The target was a DUF3024 domain-containing protein from the Pseudonocardiaceae, and the sequence used may represent a single domain of it. The binding site joined a helical stretch near the N-terminus, neighbouring strands and the C-terminal tail. The binder was an antibody Fv, made of heavy and light variable domains. All structures and changes in binding described here came from computation, not from experiment.

Target sequence: MSPVPEFALRQVERWCAQKVPERMRDEIRVECKRRGRSLTIVERRAPSPLLGSDWTEQKVAQLRLGEDDVWSVMWADRNGRWRSYPEAPRAAQPVPLLEEIDSNPHGVFWG

Starting Fv: VH: QVQLQESGPGLVAPSQSLSITCTVSGFSLTSYDVNWVRQPPGKGLEWLGMIRKDGSKYYNSALKSRLSISKDNSKSQVFLKMNSLHTDDTARYYCARFGPLDENYWGQGTTVTVSS VL: DIVLTQSPASLSASVGETVTITCRASGNVNQFMAWYQQKQGKSPQLLVYYFNKLADGVPSRFSGSGSGTQYSLKINSLQPDDFGSYYCQHFYDDPLTFGGGTKLEIK

The two are predicted to dock like this:
Amino acid sequence: MSPVPEFALRQVERWCAQKVPERMRDEIRVECKRRGRSLTIVERRAPSPLLGSDWTEQKVAQLRLGEDDVWSVMWADRNGRWRSYPEAPRAAQPVPLLEEIDSNPHGVFWG
Amino acid sequence: QVQLQESGPGLVAPSQSLSITCTVSGFSLTSYDVNWVRQPPGKGLEWLGMIRKDGSKYYNSALKSRLSISKDNSKSQVFLKMNSLHTDDTARYYCARFGPLDENYWGQGTTVTVSS
Amino acid sequence: DIVLTQSPASLSASVGETVTITCRASGNVNQFMAWYQQKQGKSPQLLVYYFNKLADGVPSRFSGSGSGTQYSLKINSLQPDDFGSYYCQHFYDDPLTFGGGTKLEIK
Repeated sequence: MSPVPEFALRQVERWCAQKVPERMRDEIRVECKRRGRSLTIVERRAPSPLLGSDWTEQKVAQLRLGEDDVWSVMWADRNGRWRSYPEAPRAAQPVPLLEEIDSNPHGVFWG
Repeated sequence: QVQLQESGPGLVAPSQSLSITCTVSGFSLTSYDVNWVRQPPGKGLEWLGMIRKDGSKYYNSALKSRLSISKDNSKSQVFLKMNSLHTDDTARYYCARFGPLDENYWGQGTTVTVSS
Repeated sequence: DIVLTQSPASLSASVGETVTITCRASGNVNQFMAWYQQKQGKSPQLLVYYFNKLADGVPSRFSGSGSGTQYSLKINSLQPDDFGSYYCQHFYDDPLTFGGGTKLEIK
């Protein structure tokens, strides 16, 4: 199995970069981490007296490219485990899943 | 201690110009953007514009032809000018520092009445 | 420009009730939404920033939620001190526009 296509990785990276306006990038970042055939989207918060001395990291979503070359989307529960839900979209490209994350229909991606 | 304070003319005649000064303390105008907001009596908040730390300016598109924002970094002052006043420009005018995230500072505001 | 449509424009509720105020953006604001409380004759006070984070000193009965273009402010167990006006404001793109406001009257 091939790793994720570079075009798909670039789409997700561009989407992540657009999540945070330039004025806020010293406080919040949204980043994409690749591991194998998964792209993990995380939100990071800058160090502060309340948050500690390092950037924090919170799981937002994971995009998974299956053996059939179809993308699926997962959310992280309170224990950091990746979960799905019955109506979660599947698609040949990442964009429909990124749109699902934006719409946040069950409050599970940002919540 | 971050503070912003507006000083304006109070009463202005229609067709004249409005000038308001925002004096800031506790921070440098070279490090933070400053915003202008107004609120007509009994109505909601309207964003007027901002001047960024680098001096670039952005205006509410509906008012852009009548607005001018400038600053003097060394005096810690930001200036709002609005030309061709109408009675609908009667409002409380605020300057504010929005952000980052949870940092949000407003002046007390100054009331400007546009009346004959 | 991103337009924020806030609803309802006014509402009345009794002490102890739960109310929800909504703010719909004409474009994606990516969780860069804030909520303000304004008491009559006072400057706005920040309640919620970055869609669901409470500002310092704000009681936990206030909560924010939402994503993309749809956001809400919820007030549980309404208290007499909650009377006033509420505004959403986005911080995503310039201009940083406000919603039209919600006047909350306690019966």

Residues were numbered sequentially along each chain, without a standard antibody scheme. On the target, Val20, Pro21, Met24, Ile28 and Trp110 offered nonpolar surface among charged residues such as Lys19, Arg23, Asp26, Glu27, Glu43 and Arg45. The starting Fv approached mainly through its light-chain loops and CDR-H3. Each variant was compared with the working design, the best obtained up to that point.

## Variant 1: heavy 52

Heavy Arg52Met replaced a CDR-H2 arginine that lay close to the like charge of target Arg23. The model judged the variant far less likely to bind, and it was dropped. No reliable pose emerged. Removing a repulsion might have been expected to help, so the contacts did not explain the loss.

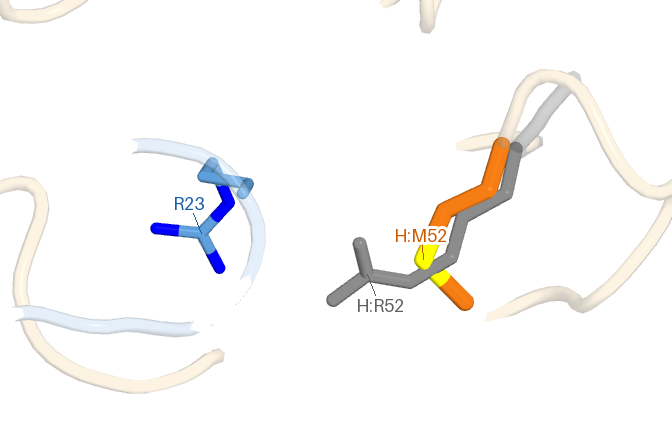
Heavy Arg52Met is overlaid on the earlier pose near target Arg23, with the old side chain in gray, the new in orange and the target in blue. Here and below, any dashes link polar atoms that lie close in one sampled model; a bond that most other predictions lack is treated as absent in the text.

## Variant 2: heavy 101

In CDR-H3, heavy Leu101Asp changed a leucine that rested against target Met24, Glu27, Ile28 and Arg45. By the model, binding became less likely, and leucine was retained. The aspartate formed a salt bridge with target Arg45 but gave up the leucine's packing, while light Phe91 came against target Met24. The ion pair probably did not repay the cost of placing a carboxylate beside nonpolar residues and target Glu27.

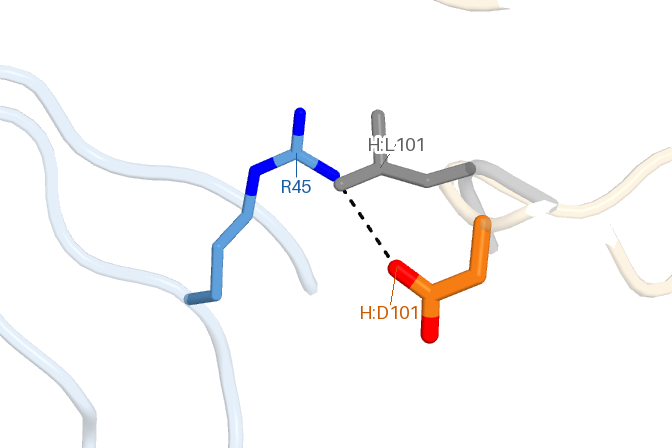
Heavy Leu101Asp is shown with target Arg45, the old binder overlaid on the new pose.

## Variant 3: light 31

Light Gln31Arg altered a CDR-L1 residue that lay against target Trp110. This variant was more likely to bind, by the model, and became the working design. Arginine kept the tryptophan contact, and light Asn52 gained a hydrogen bond to the backbone of target Gly111, although light Ser67 lost its packing on target Asn104. A flat, positively charged guanidinium group pairs well with an aromatic ring, which may have helped seat the target's tail.

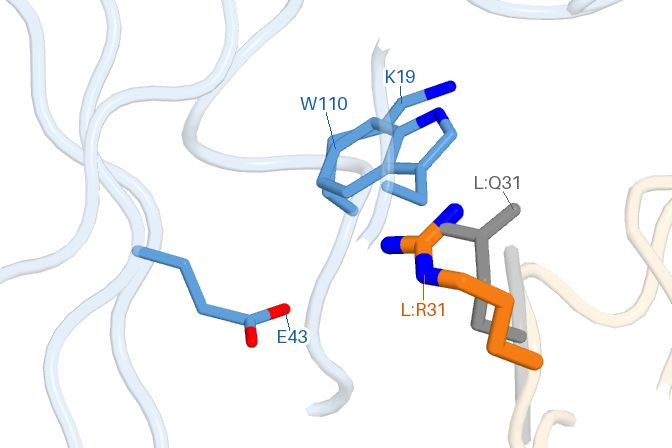
Light Gln31Arg is shown with target Lys19, Glu43 and Trp110.

## Variant 4: light 51

Light Phe51Ile replaced a CDR-L2 ring that only grazed target Gly111 in the working design. Predicted binding became far less likely, so phenylalanine stayed. Isoleucine made no lasting contact with the target. The loss of so light a touch hardly explained the result, though the ring had lain against target Trp110 in the starting complex and may have helped shape that corner of the interface.

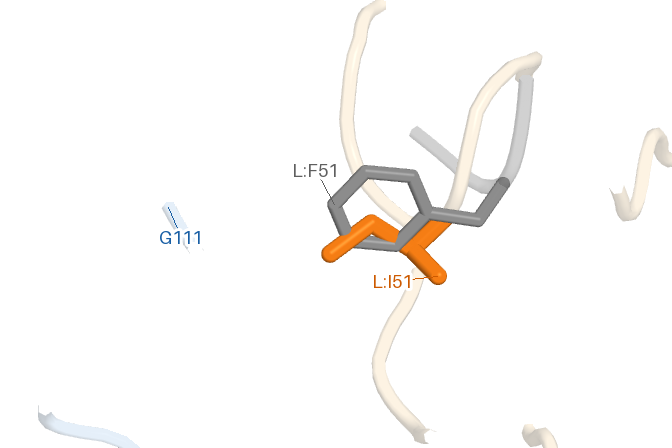
Light Phe51Ile is shown beside target Gly111.

## Variant 5: light 30, 31, 49 and 51

The next variant carried light Asn30Tyr/Arg31Gly/Tyr49Trp/Phe51Trp. Asn30 had packed against and hydrogen-bonded to target Lys19, and Arg31 had met target Trp110. Framework Tyr49 and Phe51 had brushed target Arg45 and Gly111, respectively.

The combination was far less likely to bind, according to the model, and was discarded. It could not be placed on the target with confidence. Removing the arginine side chain while adding bulk nearby may have spoiled the fit, but no single substitution could be blamed.

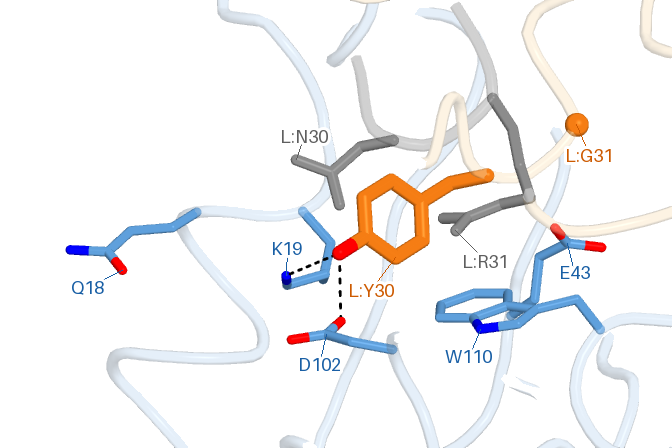
Light Asn30Tyr/Arg31Gly is shown with target Gln18, Lys19, Glu43, Asp102 and Trp110.

## Variant 6: heavy 100 and light 31, 50 and 53

Heavy Pro100Ala was combined with light Arg31Gln/Tyr50His/Lys53Arg. The proline had touched target Glu27, and the arginine target Trp110. Tyr50 had packed on target Ile28 and Glu43 and hydrogen-bonded to the latter, while Lys53 sat near the like charge of target Arg45.

The model rated this set far less likely to bind, and it was not kept. Ala100 and Gln31 preserved their predecessors' contacts. His50 stayed on target Ile28 but switched from Glu43 to Arg45. Arg53 formed a salt bridge with target Glu43 and a hydrogen bond with Gln58, yet pressed against the positive Arg45. The new polar contacts evidently did not offset the other changes, which included undoing the earlier gain at light 31.

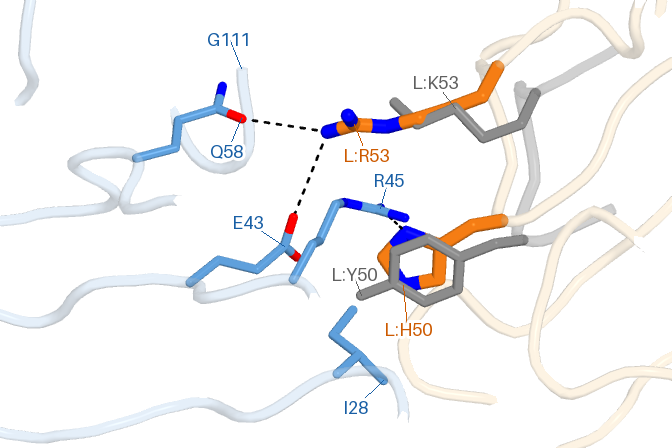
Light Tyr50His/Lys53Arg is shown with target Ile28, Glu43, Arg45, Gln58 and Gly111.

## Variant 7: light 32

Light Phe32Tyr added a hydroxyl to the CDR-L1 ring nestled among target Val20, Pro21, Met24 and Ile28. That small addition made binding far less likely in the model, and phenylalanine was kept. Tyrosine retained the packing, reached target Lys19 and hydrogen-bonded to its backbone. The contacts alone therefore gave no reason for the loss. Possibly the hydroxyl crowded this nonpolar patch or was costly to strip of water.

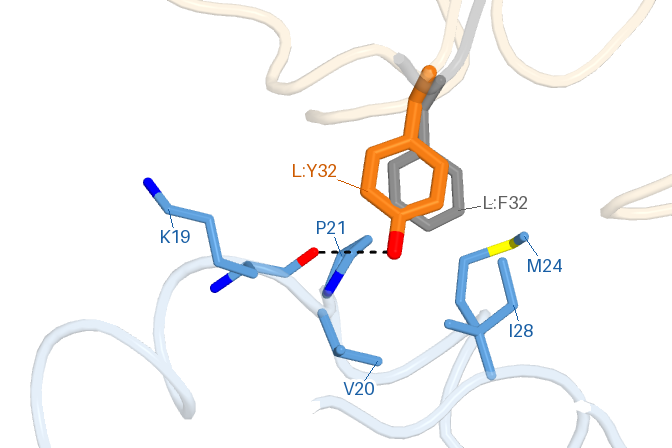
Light Phe32Tyr is shown among target Lys19, Val20, Pro21, Met24 and Ile28.

## Variant 8: light 31

Light Arg31His put an imidazole in place of the arginine lying on target Trp110. The variant was less likely to bind, by the model, and arginine remained. Histidine still met the tryptophan, but the hydrogen bond from light Asn52 to the target Gly111 backbone disappeared. Shorter and mostly uncharged, histidine may have been a weaker partner for the ring.

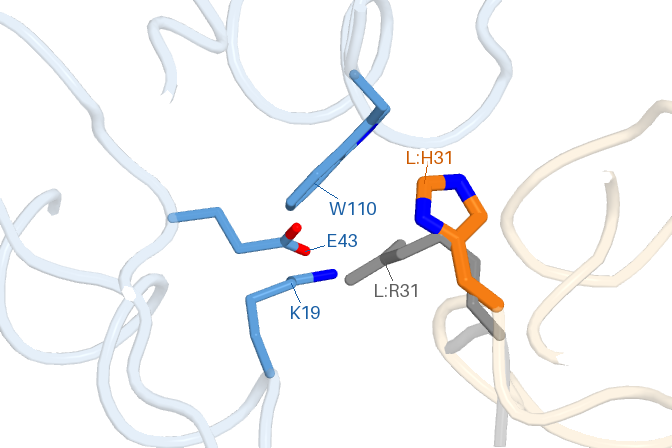
Light Arg31His is shown with target Lys19, Glu43 and Trp110.

## Variant 9: heavy 100 and light 50, 52 and 96

Heavy Pro100Ala was joined by light Tyr50Leu/Asn52His/Leu96Phe. Pro100 had touched target Glu27, and Tyr50 had engaged target Ile28 and Glu43. Asn52 had hydrogen-bonded to the backbone of target Gly111, and Leu96 had only skimmed target Arg23.

The prediction was that this variant was far less likely to bind, and it was set aside. Ala100 packed on target Met24 and Glu27, Leu50 on Ile28, His52 on Gly111 and Phe96 on Arg23. Light Arg31 gained a salt bridge with target Glu43, but the hydrogen bonds from light 50 and 52 were gone. Their loss or the removal of proline could have been responsible.

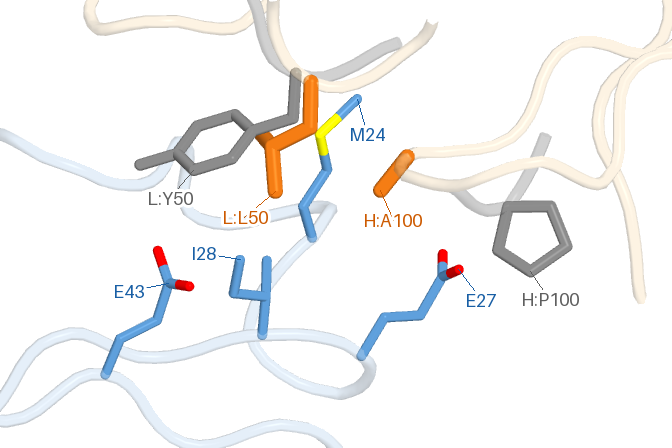
Heavy Pro100Ala and light Tyr50Leu are shown with target Met24, Glu27, Ile28 and Glu43, the old binder overlaid on the new pose.

## Variant 10: heavy 101

Heavy Leu101Val shortened the side chain then resting on target Met24, Glu27 and Ile28. By the model, the variant was about as likely to bind as the working design, which stayed unchanged. Valine made only glancing contact with target Arg45 and Leu50. Since this much packing could be spared, the earlier penalty for aspartate probably owed more to its charge than to its size.

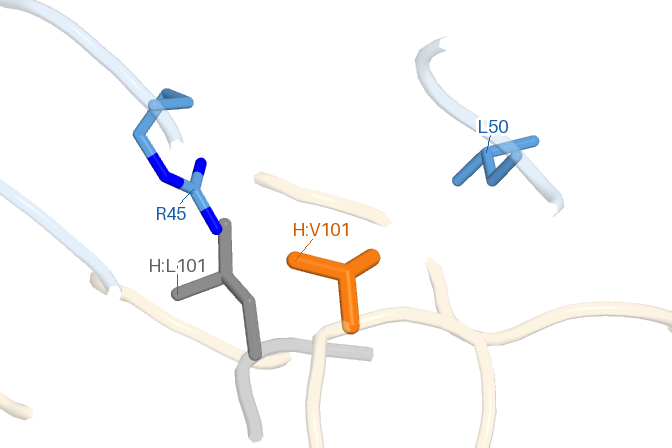
Heavy Leu101Val is shown with target Arg45 and Leu50, the old binder overlaid on the new pose.

## Variant 11: heavy 99

Heavy Gly99Arg introduced a long side chain at a CDR-H3 position that had no persistent target contact. The model found binding more likely, and the substitution entered the working design. Arg99 formed a salt bridge with target Glu27, and heavy Leu101 regained contact with target Arg45. Light Phe32 drew away from target Ile28, and light Lys53 from target Arg45. The gain plausibly came from giving an acidic residue a complementary charge without sacrificing an existing side chain.

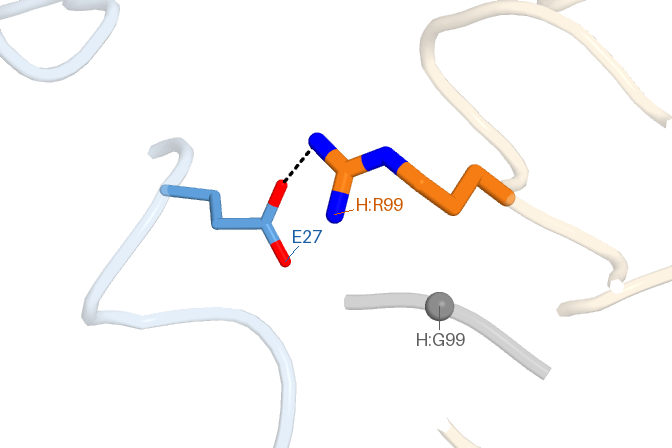
Heavy Gly99Arg is shown with target Glu27.

## Variant 12: heavy 58 and 99, light 30 and 91

Heavy Tyr58Asp/Arg99Ser was paired with light Asn30Phe/Phe91Gln. Tyr58 had made no consistent contact, whereas Arg99 held the salt bridge to target Glu27. Asn30 had hydrogen-bonded to target Lys19 and the Gln18 backbone, and the backbone of Phe91 to target Arg23.

Binding was far less likely in the model, and the variant was abandoned. No dependable binding geometry was found. Losing both the salt bridge and the asparagine's hydrogen bonds was a plausible cause, although the individual effects were not separated.

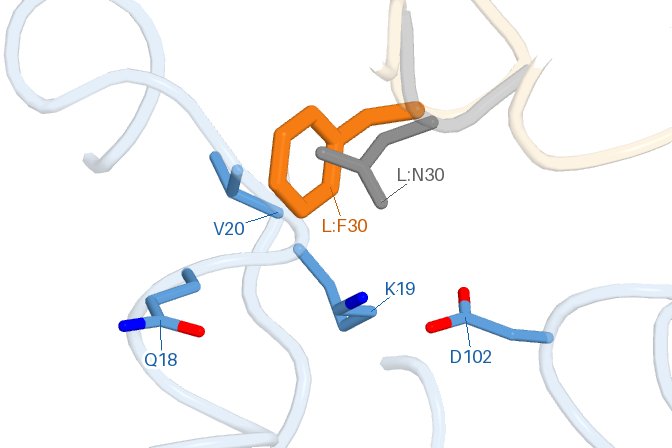
Light Asn30Phe is overlaid on the earlier pose with target Gln18, Lys19, Val20 and Asp102.

## Variant 13: light 31

Light Arg31Lys exchanged one basic residue for another against target Trp110. The model considered the lysine variant far less likely to bind, so arginine was retained. Lysine still touched the tryptophan and light Phe32 returned to target Ile28, but light Asn52 again lost its bond to target Gly111. Positive charge alone was apparently insufficient, suggesting that the shape or hydrogen-bonding capacity of the guanidinium mattered.

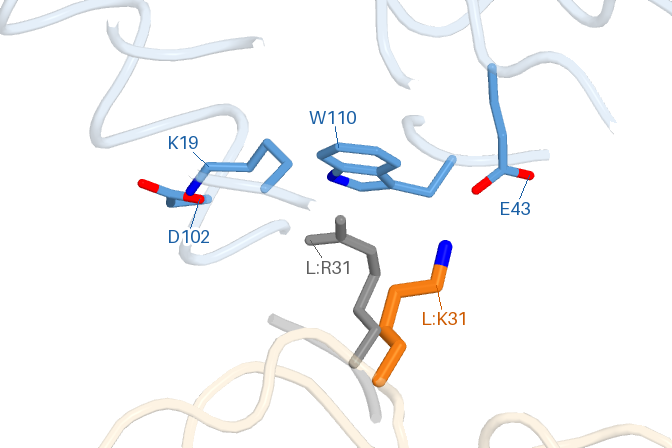
Light Arg31Lys is shown with target Lys19, Glu43, Asp102 and Trp110.

## Variant 14: light 50, 53, 91 and 92

Light Tyr50Ile/Lys53Trp/Phe91Glu/Tyr92Val changed CDR-L2 and CDR-L3 together. Tyr50 had engaged target Ile28 and Glu43, while Lys53 no longer made a regular contact. The backbones of Phe91 and Tyr92 had hydrogen-bonded to target Arg23. Tyr92 had also packed on target Pro21 and bonded to the Gln18 backbone.

This variant was far less likely to bind, by the model, and went no further. Its position on the target remained uncertain. Stripping several aromatic rings from the interface and adding a charge may have disrupted the binding surface.

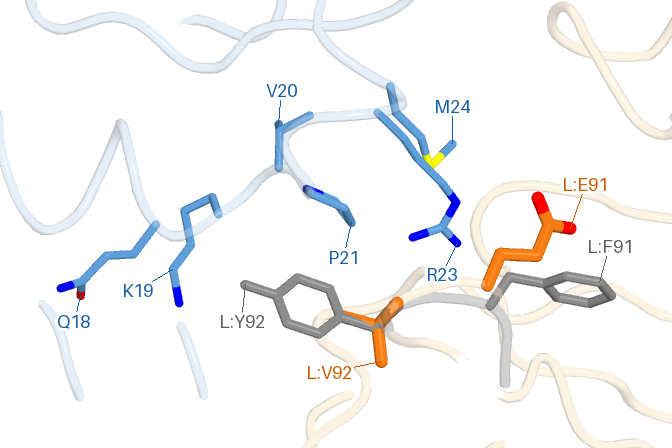
Light Phe91Glu/Tyr92Val is shown with target Gln18, Lys19, Val20, Pro21, Arg23 and Met24.

## Variant 15: heavy 100

Heavy Pro100Ala was now made alone, at a point when the proline lay against target Met24. The model made binding far less likely, and proline stayed. Alanine kept that contact, and heavy Lys53 gained a salt bridge with target Asp26, but heavy Leu101 lost its packing on target Met24 and Arg45. Because proline restricts the backbone, its likely role was to hold CDR-H3 in shape. The same substitution may have contributed to the losses in variants 6 and 9.

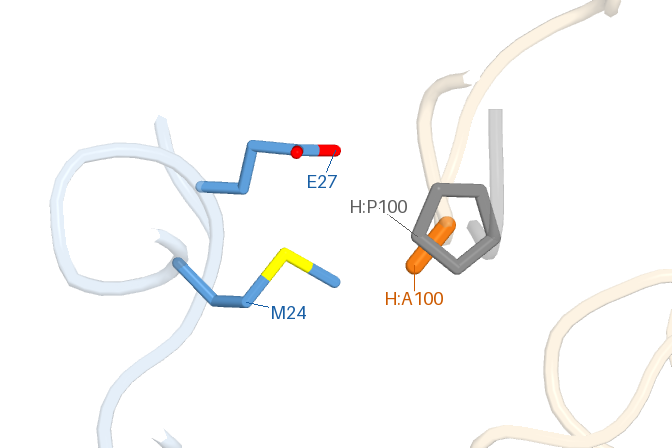
Heavy Pro100Ala is shown with target Met24 and Glu27.

## Variant 16: heavy 56 and 102, light 91 and 92

Heavy Ser56Asn/Asp102Thr was combined with light Phe91Ile/Tyr92Phe. Neither heavy residue had maintained a target contact. Both light residues had bonded through their backbones to target Arg23, and Tyr92 had also engaged target Pro21 and the Gln18 backbone.

By the model, the variant was more likely to bind, and all four substitutions passed into the working design. Asn56 remained off the target, while Thr102 hydrogen-bonded to target Glu27 through both side chain and backbone. Ile91 packed on target Met24, which heavy Leu101 had left. Phe92 kept target Pro21 but lost the Gln18 bond, and the backbone bonds to Arg23 survived. Heavy Arg99 additionally reached target Asp26 and the Arg23 backbone. Replacing a negative charge near target Glu27 with a hydrogen-bond donor probably helped, but no substitution was tested alone.

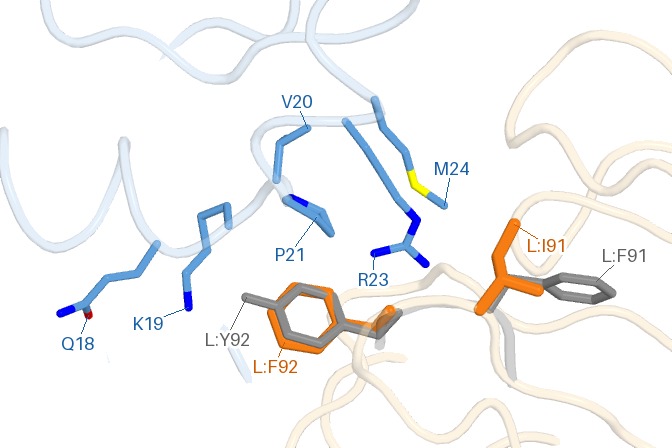
Light Phe91Ile/Tyr92Phe is shown with target Gln18, Lys19, Val20, Pro21, Arg23 and Met24.

## Variant 17: light 31

Light Arg31Tyr placed an aromatic ring where arginine met target Trp110. The variant proved far less likely to bind in the model and was not adopted. Tyrosine packed on the tryptophan and hydrogen-bonded to the backbone of target Asp102. However, light Ser67 lost its own bond to that backbone and its contact with target Asn104, and heavy Thr102 lost its side-chain bond to target Glu27. The rigid ring may have shifted the fit. Every side chain modelled in contact here touched Trp110, so that contact alone did not explain the preference for arginine.

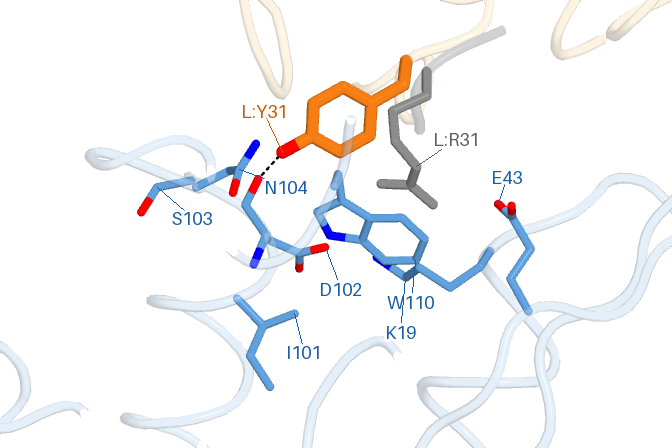
Light Arg31Tyr is shown with target Lys19, Glu43, Ile101, Asp102, Ser103, Asn104 and Trp110.

## The resulting design

The best design was variant 16, carrying heavy Ser56Asn/Gly99Arg/Asp102Thr and light Gln31Arg/Phe91Ile/Tyr92Phe. By the model, it was far more likely to bind than the starting Fv, and its interface was predicted with confidence.

Final Fv: VH: QVQLQESGPGLVAPSQSLSITCTVSGFSLTSYDVNWVRQPPGKGLEWLGMIRKDGNKYYNSALKSRLSISKDNSKSQVFLKMNSLHTDDTARYYCARFRPLTENYWGQGTTVTVSS VL: DIVLTQSPASLSASVGETVTITCRASGNVNRFMAWYQQKQGKSPQLLVYYFNKLADGVPSRFSGSGSGTQYSLKINSLQPDDFGSYYCQHIFDDPLTFGGGTKLEIK

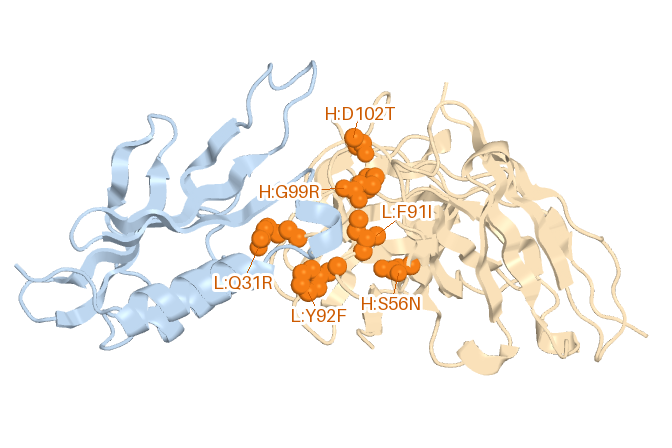
The whole final complex is shown with the target in pale blue, the binder in pale orange and side chains that differ from the start as orange spheres.

## What the predictions favored

The predictions favored nonpolar cover for target Val20, Pro21, Met24 and Ile28, centred on phenylalanine at light 32 and flanked in the final design by light Ile91 and Phe92. Target Asp26 and Glu27 were best met by arginine at heavy 99, with proline at heavy 100, an uncharged aliphatic residue at heavy 101 and, less certainly, threonine at heavy 102. Near target Trp110, the model preferred arginine at light 31 and phenylalanine at light 51. Light Asn30 and Tyr50 supplied hydrogen bonds to target Lys19 and Glu43, although they were changed only in combinations.

The predictions disfavored a hydroxyl at light 32, a carboxylate at heavy 101, alanine at heavy 100 and even lysine at light 31. They also argued against methionine at heavy 52, despite the like charge beside the original arginine. An added hydrogen bond or salt bridge often failed to improve predicted binding, and was most promising where it came from a previously idle position.